Side-chain replacements in an antibody Fv against a HicB family antitoxin

The surface covered by this antibody Fv ran from a helix across neighbouring strands and loops of its target, a type II toxin-antitoxin system HicB family antitoxin from Legionellaceae. All structures and outcomes here came from computer predictions assessed at the interface, and none was measured.

Target sequence: MNPMKLTAVIEQDEFGFSAYIEQISGINTQGDDLNEVRDNLKEALSIIADIKGIHDYKITKEVIIDKSSSIHQTSRES

Starting heavy and light chains: VH: EVQLVESGGGLVQPGGSLRLSCAASGYIFLLYNINWVRQAPGKGLEWVGRIHLSKGTTQYSGKFKGRFTISADTSKNTAYLQMNSLRAEDTAVYYCARGPMMGGGEFDVWGQGTLVTVSS VL: DIQMTQSPSSLSASVGDRVTITCRSSQSILRNGINNKLEWYQQKPGKAPKLLIYKAPILQSGVPSRFSGSGSGTDFTLTISSLQPEDFATYYCFQSLKTPLTFGQGTKVEIK

In silico complex, binder last:
């Protein structure tokens, strides 16, 4: 069985970072730097995944959207 | 819809103990932290401490010298404040408030408060 | 510990006045050069506090636009552009950068 492939979407503005998982609703986190929002997202994902009975998943893509002065999107696959 | 409700306040003698409850509803409990904030009569707000519900870790103002303990029962969506060795200066309204997971502040939902009176 | 000092401790103003409350922290509460960990709370008599503003200037959802926040580092301001009768309350600044988290002593706004 292949794990459910998830995309982390991280948005940056002048006040920090927010993040959600594209494929799973109800996961919305914030952080003051990139590492913090990634850690918070992973923790929220583990909580929501357990509640929804999703036990075989992996974040395989990360999209970063910079909303502070211009739109620059970066993607990282793992 | 999102609600926090404190209970367990009352009159207690100096040196006594009391446990306050903070019942949460309308949201996913583990996705937020719970903070306790108190207000003595006619005085300002004072942060007591918080619990990170997912990790079970706690932080406190040092003012209470280990007399207060924050805990939670996640199966009941309820946080607790255990207060021991109570003193007259602990007389206050005690509020619980939620904040974003792993964050400080940003207390967007508060309970109504519960009054604790420490008096002989 | 980070001390939060508000000024004034109280004020009286008329409906329609512009009201300014200041808050000074004993050390910078700007995190990572980006976010001031400063909030403003409104508390009406007999009620729980209500979050008005966070990260210094960001208005909480549902808060009237006559409220605004400004400042950075150690010096912060809450402004009510046109005071309304329902704005009678005590206002607290709050730092959320370092534990113990701390409130200012409060500013009581009376409408006359």
């Amino acid at each position: 069985m292949n794990p459910m492939k998830l995309t982390a979407v991280i948005e940056q503005d002048e006040f920090g970072f927010s993040a959600y998982i594209e494929q799973i609703s109800g996961i919305n986190t914030q952080g003051d730097d990139l590492n913090e929002v990634r850690d918070n997202l992973k923790e929220a994902l583990s909580i929501i995944a357990d509640i929804k009975g999703i036990h075989d998943y992996k974040i395989t893509k990360e999209v970063i959207i910079d909303k502070s002065s211009s739109i620059h999107q970066t993607s990282r696959e793992s | 819809e999102v609600q926090l409700v404190e209970s367990g306040g009352g009159l207690v003698q100096p040196g006594g103990s009391l446990r306050l409850s903070c019942a949460a509803s309308g949201y996913i409990f583990l996705l937020y932290n719970i903070n306790w904030v108190r207000q003595a009569p006619g005085k300002g707000l004072e942060w007591v401490g918080r619990i990170h519900l997912s990790k079970g870790t706690t932080q406190y103002s040092g003012k209470f010298k280990g007399r207060f303990t924050i805990s939670a029962d996640t199966s009941k969506n309820t946080a607790y404040l255990q207060m021991n060795s109570l003193r007259a200066e602990d007389t206050a309204v005690y509020y619980c408030a939620r904040g974003p997971m792993m964050g400080g502040g940003e207390f967007d939902v508060w309970g109504q408060g519960t009054l604790v009176t420490v008096s002989s | 510990d980070i001390q939060m000092t508000q000024s004034p401790s109280s004020l009286s103003a008329s409906v329609g006045d512009r009201v300014t409350i200041t808050c000074r922290s004993s050390q910078s509460i700007l995190r990572n050069g980006i976010n001031n960990k400063l909030e403003w709370y409104q508390q009406k008599p007999g009620k729980a506090p209500k979050l008005l503003i966070y990260k210094a200037p960001i208005l909480q959802s549902g808060v009237p636009s006559r409220f605004s926040g400004s400042g950075s580092g150690t010096d912060f301001t809450l402004t009510i552009s046109s005071l309304q009768p329902e704005d009678f309350a005590t206002y607290y600044c709050f730092q959320s950068l370092k534990t113990p988290l701390t409130f200012g002593q409060g500013t009581k706004v009376e409408i006359k």

Numbering is sequential along each chain rather than by an antibody scheme. A script chose the replacements, and each candidate was built on and compared with the template, meaning the best design up to that point.

1. Judged against the template, light-chain Lys55Val greatly diminished predicted binding. This CDR-L2 lysine had hydrogen-bonded to the backbone of target Phe15, which a short, nonpolar valine side chain cannot do. The candidate could not be placed reliably on the target, so that explanation remained an inference.

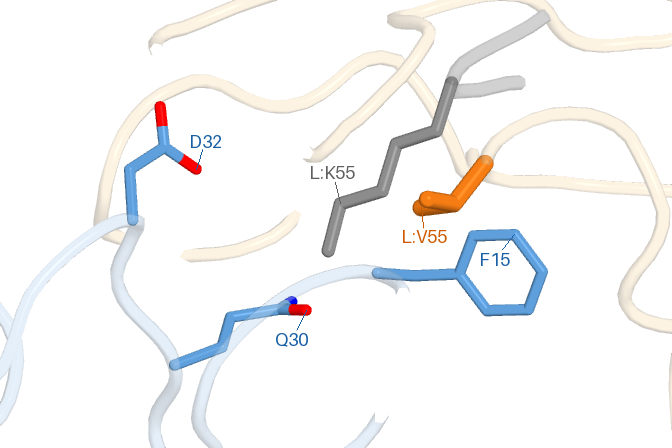
Light-chain Lys55Val beside target Phe15, Gln30 and Asp32, with the old side chain gray, the new one orange and the target blue. Dashes in these pictures mark polar contacts in a single prediction; the description keeps to bonds found in a majority of the models.

2. The heavy-chain Ile28Gly candidate was predicted to bind far worse. The CDR-H1 isoleucine had rested against Ile51 on the target helix. Glycine probably gave up that hydrophobic contact and loosened the loop, though the model offered no dependable binding geometry to check.

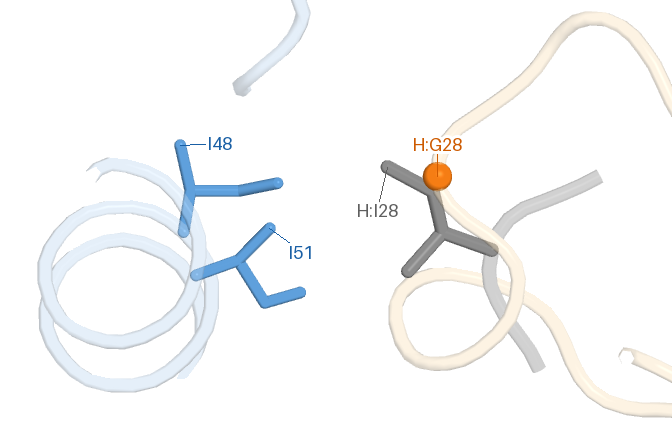
Heavy-chain Ile28Gly with target Ile48 and Ile51.

3. With heavy-chain Met102Asp plus light-chain Ile29Val and Thr99Asp, the modelled grip was tighter, and this became the template. In CDR-H3, Met102 had touched only target Asn40, whereas aspartate also reached Thr29 and Gln30, hydrogen-bonding to both the backbone and side chain of Gln30. Neither light-chain position engaged the target steadily, before or after. Nearby, light-chain Lys55 gained a hydrogen bond to Gln30, light-chain Asn32 shifted from target Asp33 to Asp32, and light-chain Asn35 left Phe15. Asp102 looked the likeliest contributor, but it was never tested alone.

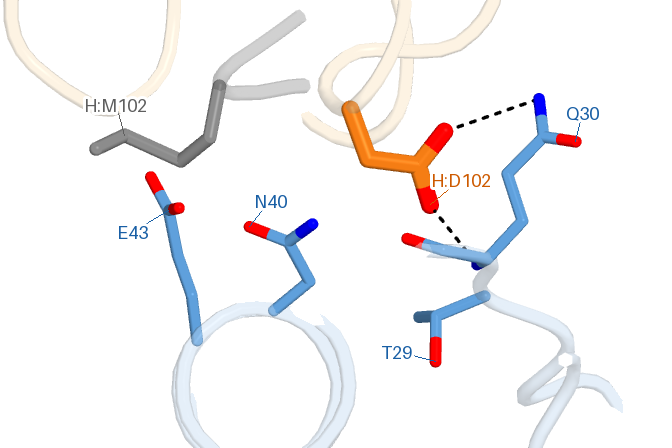
Heavy-chain Met102Asp with target Thr29, Gln30, Asn40 and Glu43.

4. Light-chain Asn32Lys improved predicted binding and was carried forward. The CDR-L1 asparagine had simply leaned on target Asp32. Lysine kept that contact and added salt bridges to Asp33 and Glu36, so the gain plausibly came from bringing a long, positive side chain into a cluster of acids.

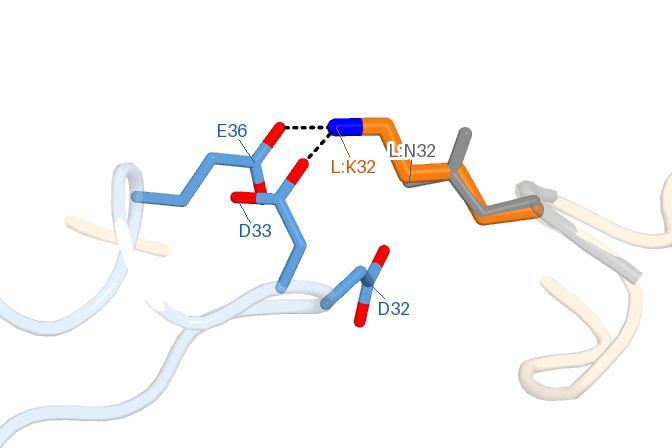
Light-chain Asn32Lys with target Asp32, Asp33 and Glu36.

5. Heavy-chain Met101Ile was predicted to bind about as well as the template, which was retained. The CDR-H3 methionine had lain along target Glu43, Ala44 and Ile47, while isoleucine met only Glu43. A salt bridge from heavy-chain Lys55 to Glu43, present in the template by then, also disappeared. The contacts did not explain why these losses cost so little.

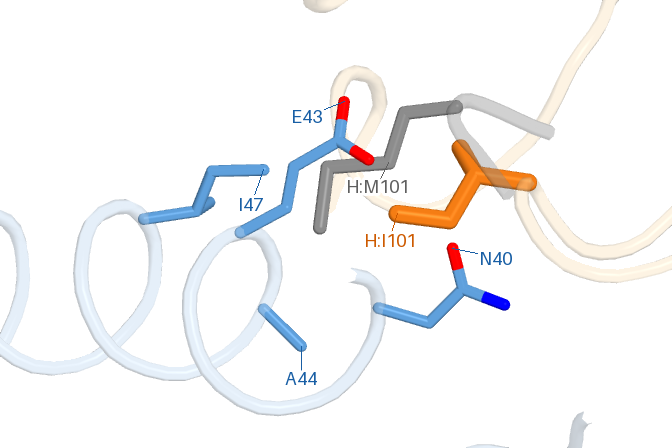
Heavy-chain Met101Ile with target Asn40, Glu43, Ala44 and Ile47.

6. Heavy-chain Asp102Ile with light-chain Arg31Lys and Lys32Gly gave a far looser predicted grip. Isoleucine touched target Gln30, Glu36 and Asn40 but could not supply aspartate's hydrogen bonds, and glycine abandoned the acidic cluster. Lys31 preserved arginine's salt bridges to target Asp32 and Glu36. Heavy-chain Lys55 also lost its bridge to Glu43, and light-chain Lys55 its bond to Gln30. The combined loss of polar pairings probably did the damage.

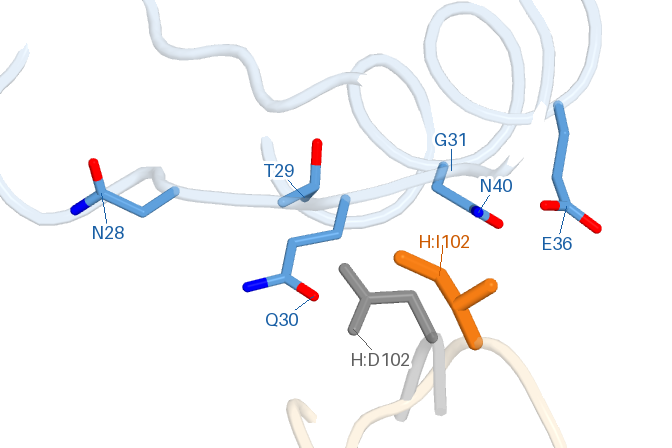
Heavy-chain Asp102Ile with target Gln30, Glu36, Asn40 and their neighbours.

7. Light-chain Asn35His sharply reduced computed binding. The CDR-L1 asparagine had touched and hydrogen-bonded to target Asp32. Histidine did the same, and also contacted Phe15 and bonded to its backbone. Contacts therefore did not account for the drop, although the larger ring may have fitted awkwardly.

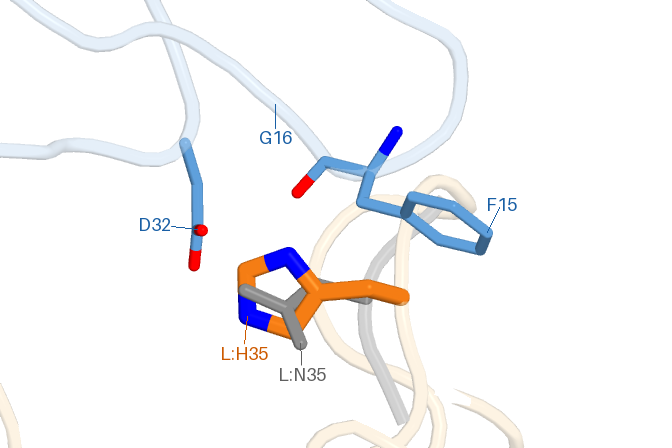
Light-chain Asn35His with target Phe15, Gly16 and Asp32.

8. The candidate combining heavy-chain Ser54Phe and Asp102Ser with light-chain Arg31Lys was predicted to bind worse. In CDR-H2, phenylalanine gave up serine's hydrogen bond to target Glu43 while gaining contact with Ile47. Ser102 touched only Asn40, leaving Gln30 behind. Lys31 again kept its salt bridges, but light-chain Lys32 lost the one to Glu36. The added hydrophobic contact apparently did not repay the polar losses.

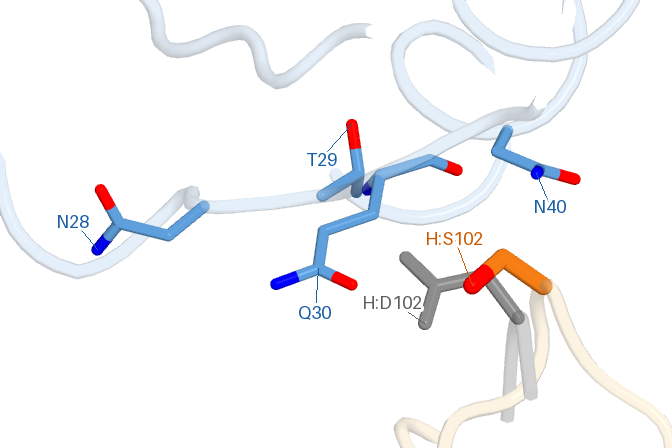
Heavy-chain Asp102Ser with target Asn28, Thr29, Gln30 and Asn40.

9. Heavy-chain Leu31Phe loosened the predicted grip. Leucine and phenylalanine both reached from CDR-H1 to Ala44, Ile47 and Ile48 on the target helix. With the partners unchanged, shape was the likely difference, a flat ring suiting this patch less well than leucine's branched tip.

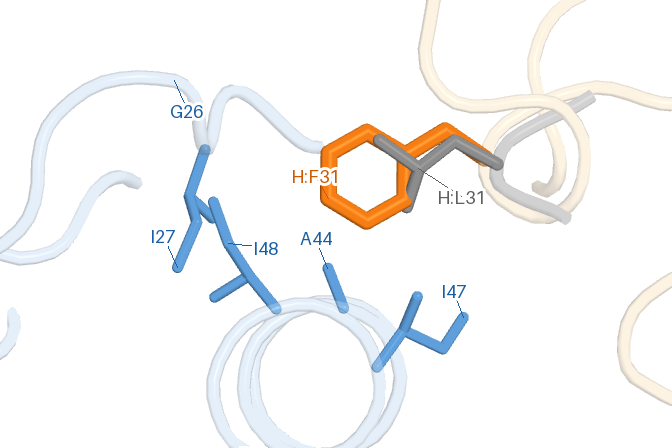
Heavy-chain Leu31Phe with target Ala44, Ile47, Ile48 and nearby residues.

10. Relative to the template, heavy-chain Ile28Trp greatly weakened modelled binding. Tryptophan kept isoleucine's contact with target Ile51 and added Ile48, so lost contact was not the cause. Together with the glycine result, this suggested that the position needed a side chain of moderate size.

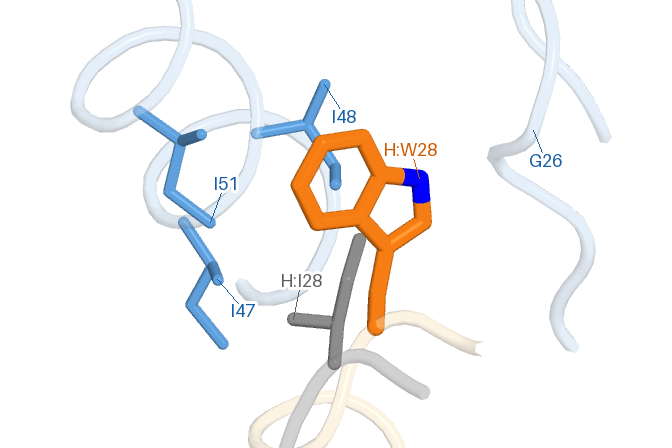
Heavy-chain Ile28Trp with target Gly26, Ile47, Ile48 and Ile51.

11. The predicted binding of heavy-chain Lys55Leu was far worse. This CDR-H2 lysine had formed a salt bridge with target Glu43, which leucine only grazed. Losing the charge was the obvious suspect, but candidate 5 had shed the same bridge with little effect, so putting a hydrophobic group beside the acid may also have mattered.

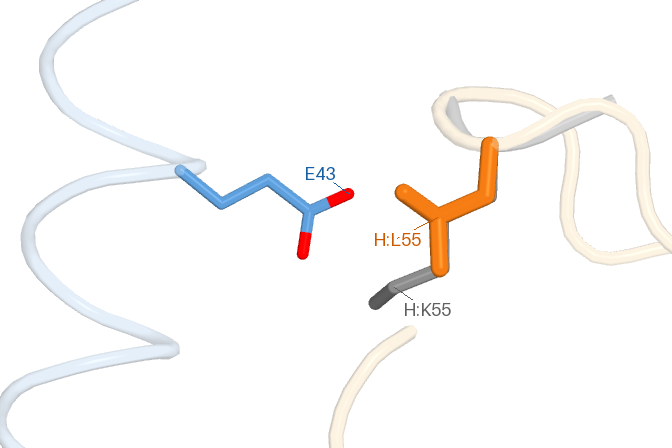
Heavy-chain Lys55Leu with target Glu43.

12. Light-chain Lys37Asn left the modelled grip far looser. The CDR-L1 lysine had paired with target Asp32, while the shorter, neutral asparagine found no lasting partner. Light-chain Ile34 and Asn35 picked up contacts with Phe15, but these seemed a poor substitute for positive charge near the acids.

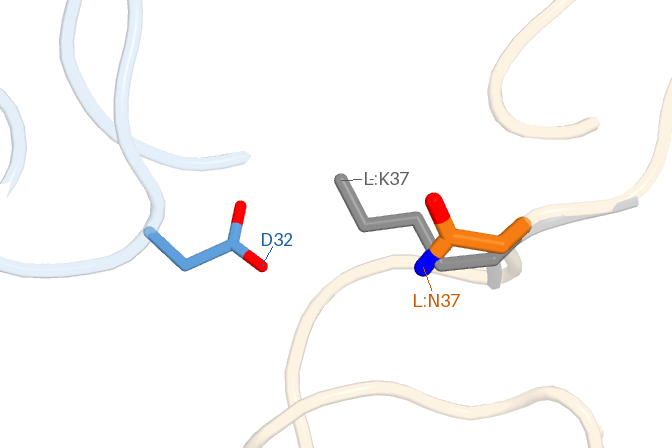
Light-chain Lys37Asn with target Asp32.

13. Heavy-chain Leu30Pro, Ser54Asp and Lys55Arg together cut predicted binding severely. Leu30 had sat against target Ile47, and the other two residues had bonded to Glu43. No trustworthy complex emerged. Proline could have distorted CDR-H1, and aspartate could have repelled Glu43, but the effects could not be separated.

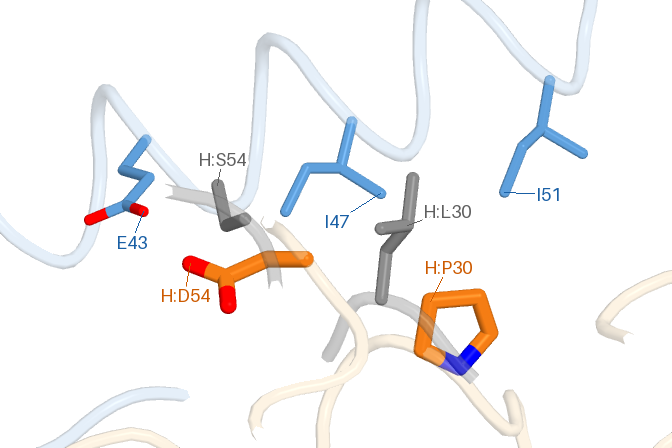
Heavy-chain Ser54Asp and Leu30Pro with target Glu43, Ile47 and Ile51.

14. Heavy-chain Leu30Val and Ser54Asn with light-chain Lys55Gln were also predicted to bind far worse. The original residues had engaged target Ile47, Glu43 and Gln30, respectively. The replacements were chemically milder, shortening a hydrophobe, enlarging a polar group and removing a charge, yet the binding mode was again too uncertain to interpret.

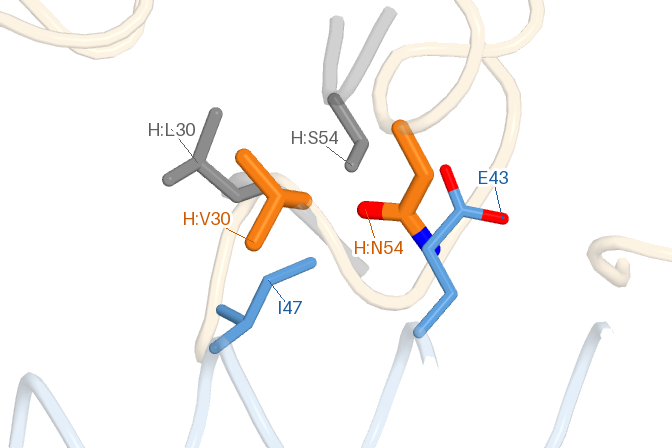
Heavy-chain Ser54Asn and Leu30Val with target Glu43 and Ile47.

15. With heavy-chain Leu31Val, the computed grip was much looser. Valine still touched target Ile47 and Ile48 but no longer reached Ala44, and heavy-chain Ile28 slid from Ile51 to Ile48. Valine seemed too short for the patch where phenylalanine had seemed too bulky.

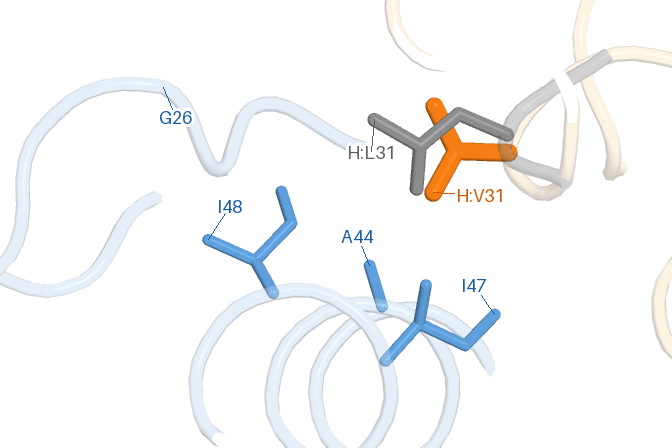
Heavy-chain Leu31Val with target Gly26, Ala44, Ile47 and Ile48.

16. Heavy-chain Glu106Gln improved predicted binding and became the template. Both side chains hydrogen-bonded from CDR-H3 to target Gln30, and light-chain Ile34 gained contact with Phe15. Glutamine probably helped by keeping the bond while removing a negative charge from the vicinity of an acidic surface.

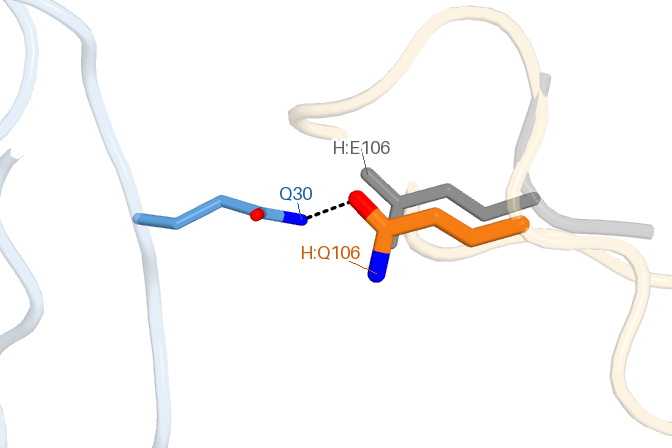
Heavy-chain Glu106Gln with target Gln30.

17. The candidate with heavy-chain Leu31Met and Met101Ile plus light-chain Ile58Phe was predicted to bind worse. Met31 kept leucine's partners, Phe58 stayed on target Phe15, and Ile101 again withdrew from Ala44 and Ile47. Heavy-chain His52 gained a hydrogen bond to Glu43, and light-chain Lys37 regained a bridge to Asp32 that had lapsed in the template. However, heavy-chain Lys55 and Asp102 and light-chain Lys32 each lost a polar link. Since Met101Ile alone had been roughly neutral on an earlier template, suspicion fell on the other replacements or the combination.

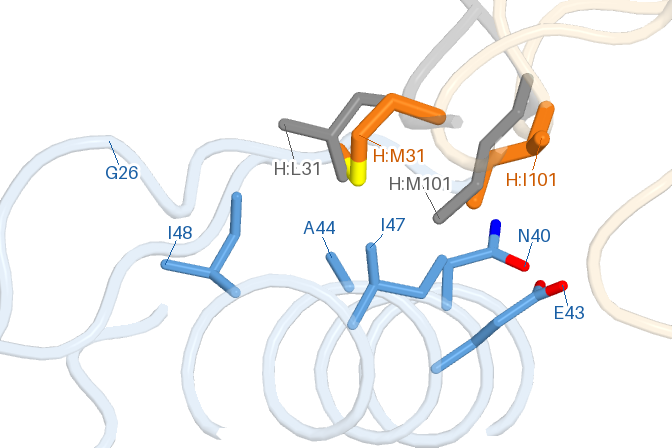
Heavy-chain Leu31Met and Met101Ile with target Glu43, Ala44, Ile47, Ile48 and nearby residues.

18. Heavy-chain Asp102Arg with light-chain Arg31Ser and Ile34Glu made the expected grip far looser. Arg102 left target Gln30 to bond with Asn40 and Glu43, while heavy-chain Lys55 lost its bridge to Glu43. Ser31 offered only a hydrogen bond to Asp32 in place of arginine's salt bridges. Ile34 had covered target Glu14, Phe15, Gly16 and Asp32, whereas glutamate made no stable contact and was perhaps repelled. Any of these could have contributed.

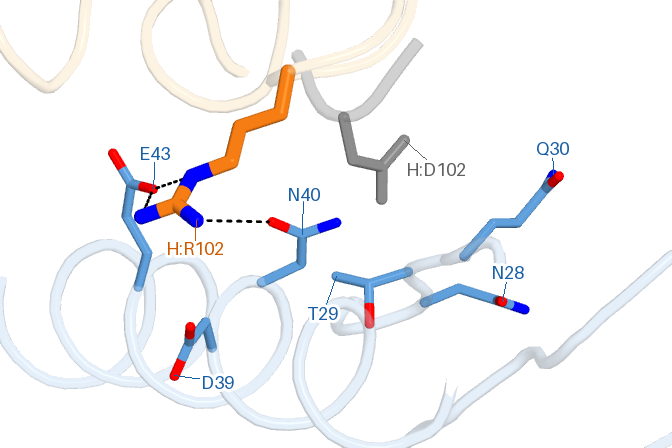
Heavy-chain Asp102Arg with target Gln30, Asn40, Glu43 and their neighbours.

The best design overall was candidate 16, carrying heavy-chain Met102Asp and Glu106Gln and light-chain Ile29Val, Asn32Lys and Thr99Asp. It had a confidently modelled interface and was predicted to bind far better than the starting Fv.

Final sequences: VH: EVQLVESGGGLVQPGGSLRLSCAASGYIFLLYNINWVRQAPGKGLEWVGRIHLSKGTTQYSGKFKGRFTISADTSKNTAYLQMNSLRAEDTAVYYCARGPMDGGGQFDVWGQGTLVTVSS VL: DIQMTQSPSSLSASVGDRVTITCRSSQSVLRKGINNKLEWYQQKPGKAPKLLIYKAPILQSGVPSRFSGSGSGTDFTLTISSLQPEDFATYYCFQSLKDPLTFGQGTKVEIK

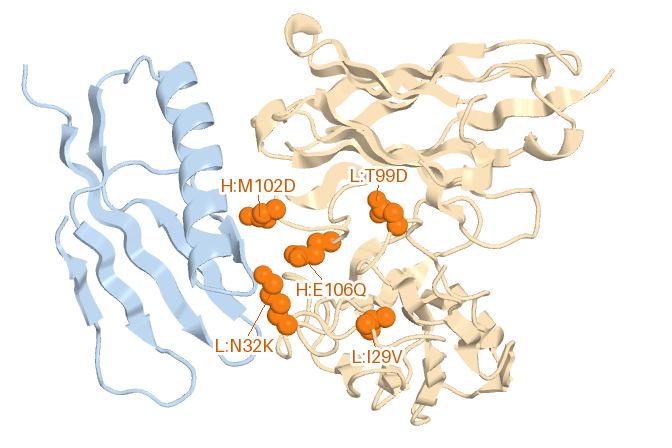
The final complex, with the target pale blue, the binder pale orange and side chains that differ from the start as orange spheres.

On the target helix, the predictions favored medium-sized aliphatic side chains, especially heavy-chain Leu31 against Ala44, Ile47 and Ile48, flanked by Leu30 and Met101. They also preferred heavy-chain Ile28 to glycine or tryptophan, although it made no steady contact in the final model. Target Phe15 was covered by nonpolar light-chain Ile34, Pro57 and Ile58.

Around target Asp32, Asp33 and Glu36, the predictions favored positive charge at light-chain Arg31, Lys32 and Lys37, even though the last bridged only in some models, along with the compact Asn35. Target Glu43 was best served by heavy-chain Ser54 and Lys55, and Gln30 by hydrogen bonds from heavy-chain Asp102 and Gln106 and light-chain Lys55. The changes to avoid, by these predictions, were removing the interface lysines, adding acids without a hydrogen-bonding partner, shortening the helix-facing hydrophobes, and introducing bulky rings merely to touch more of the target.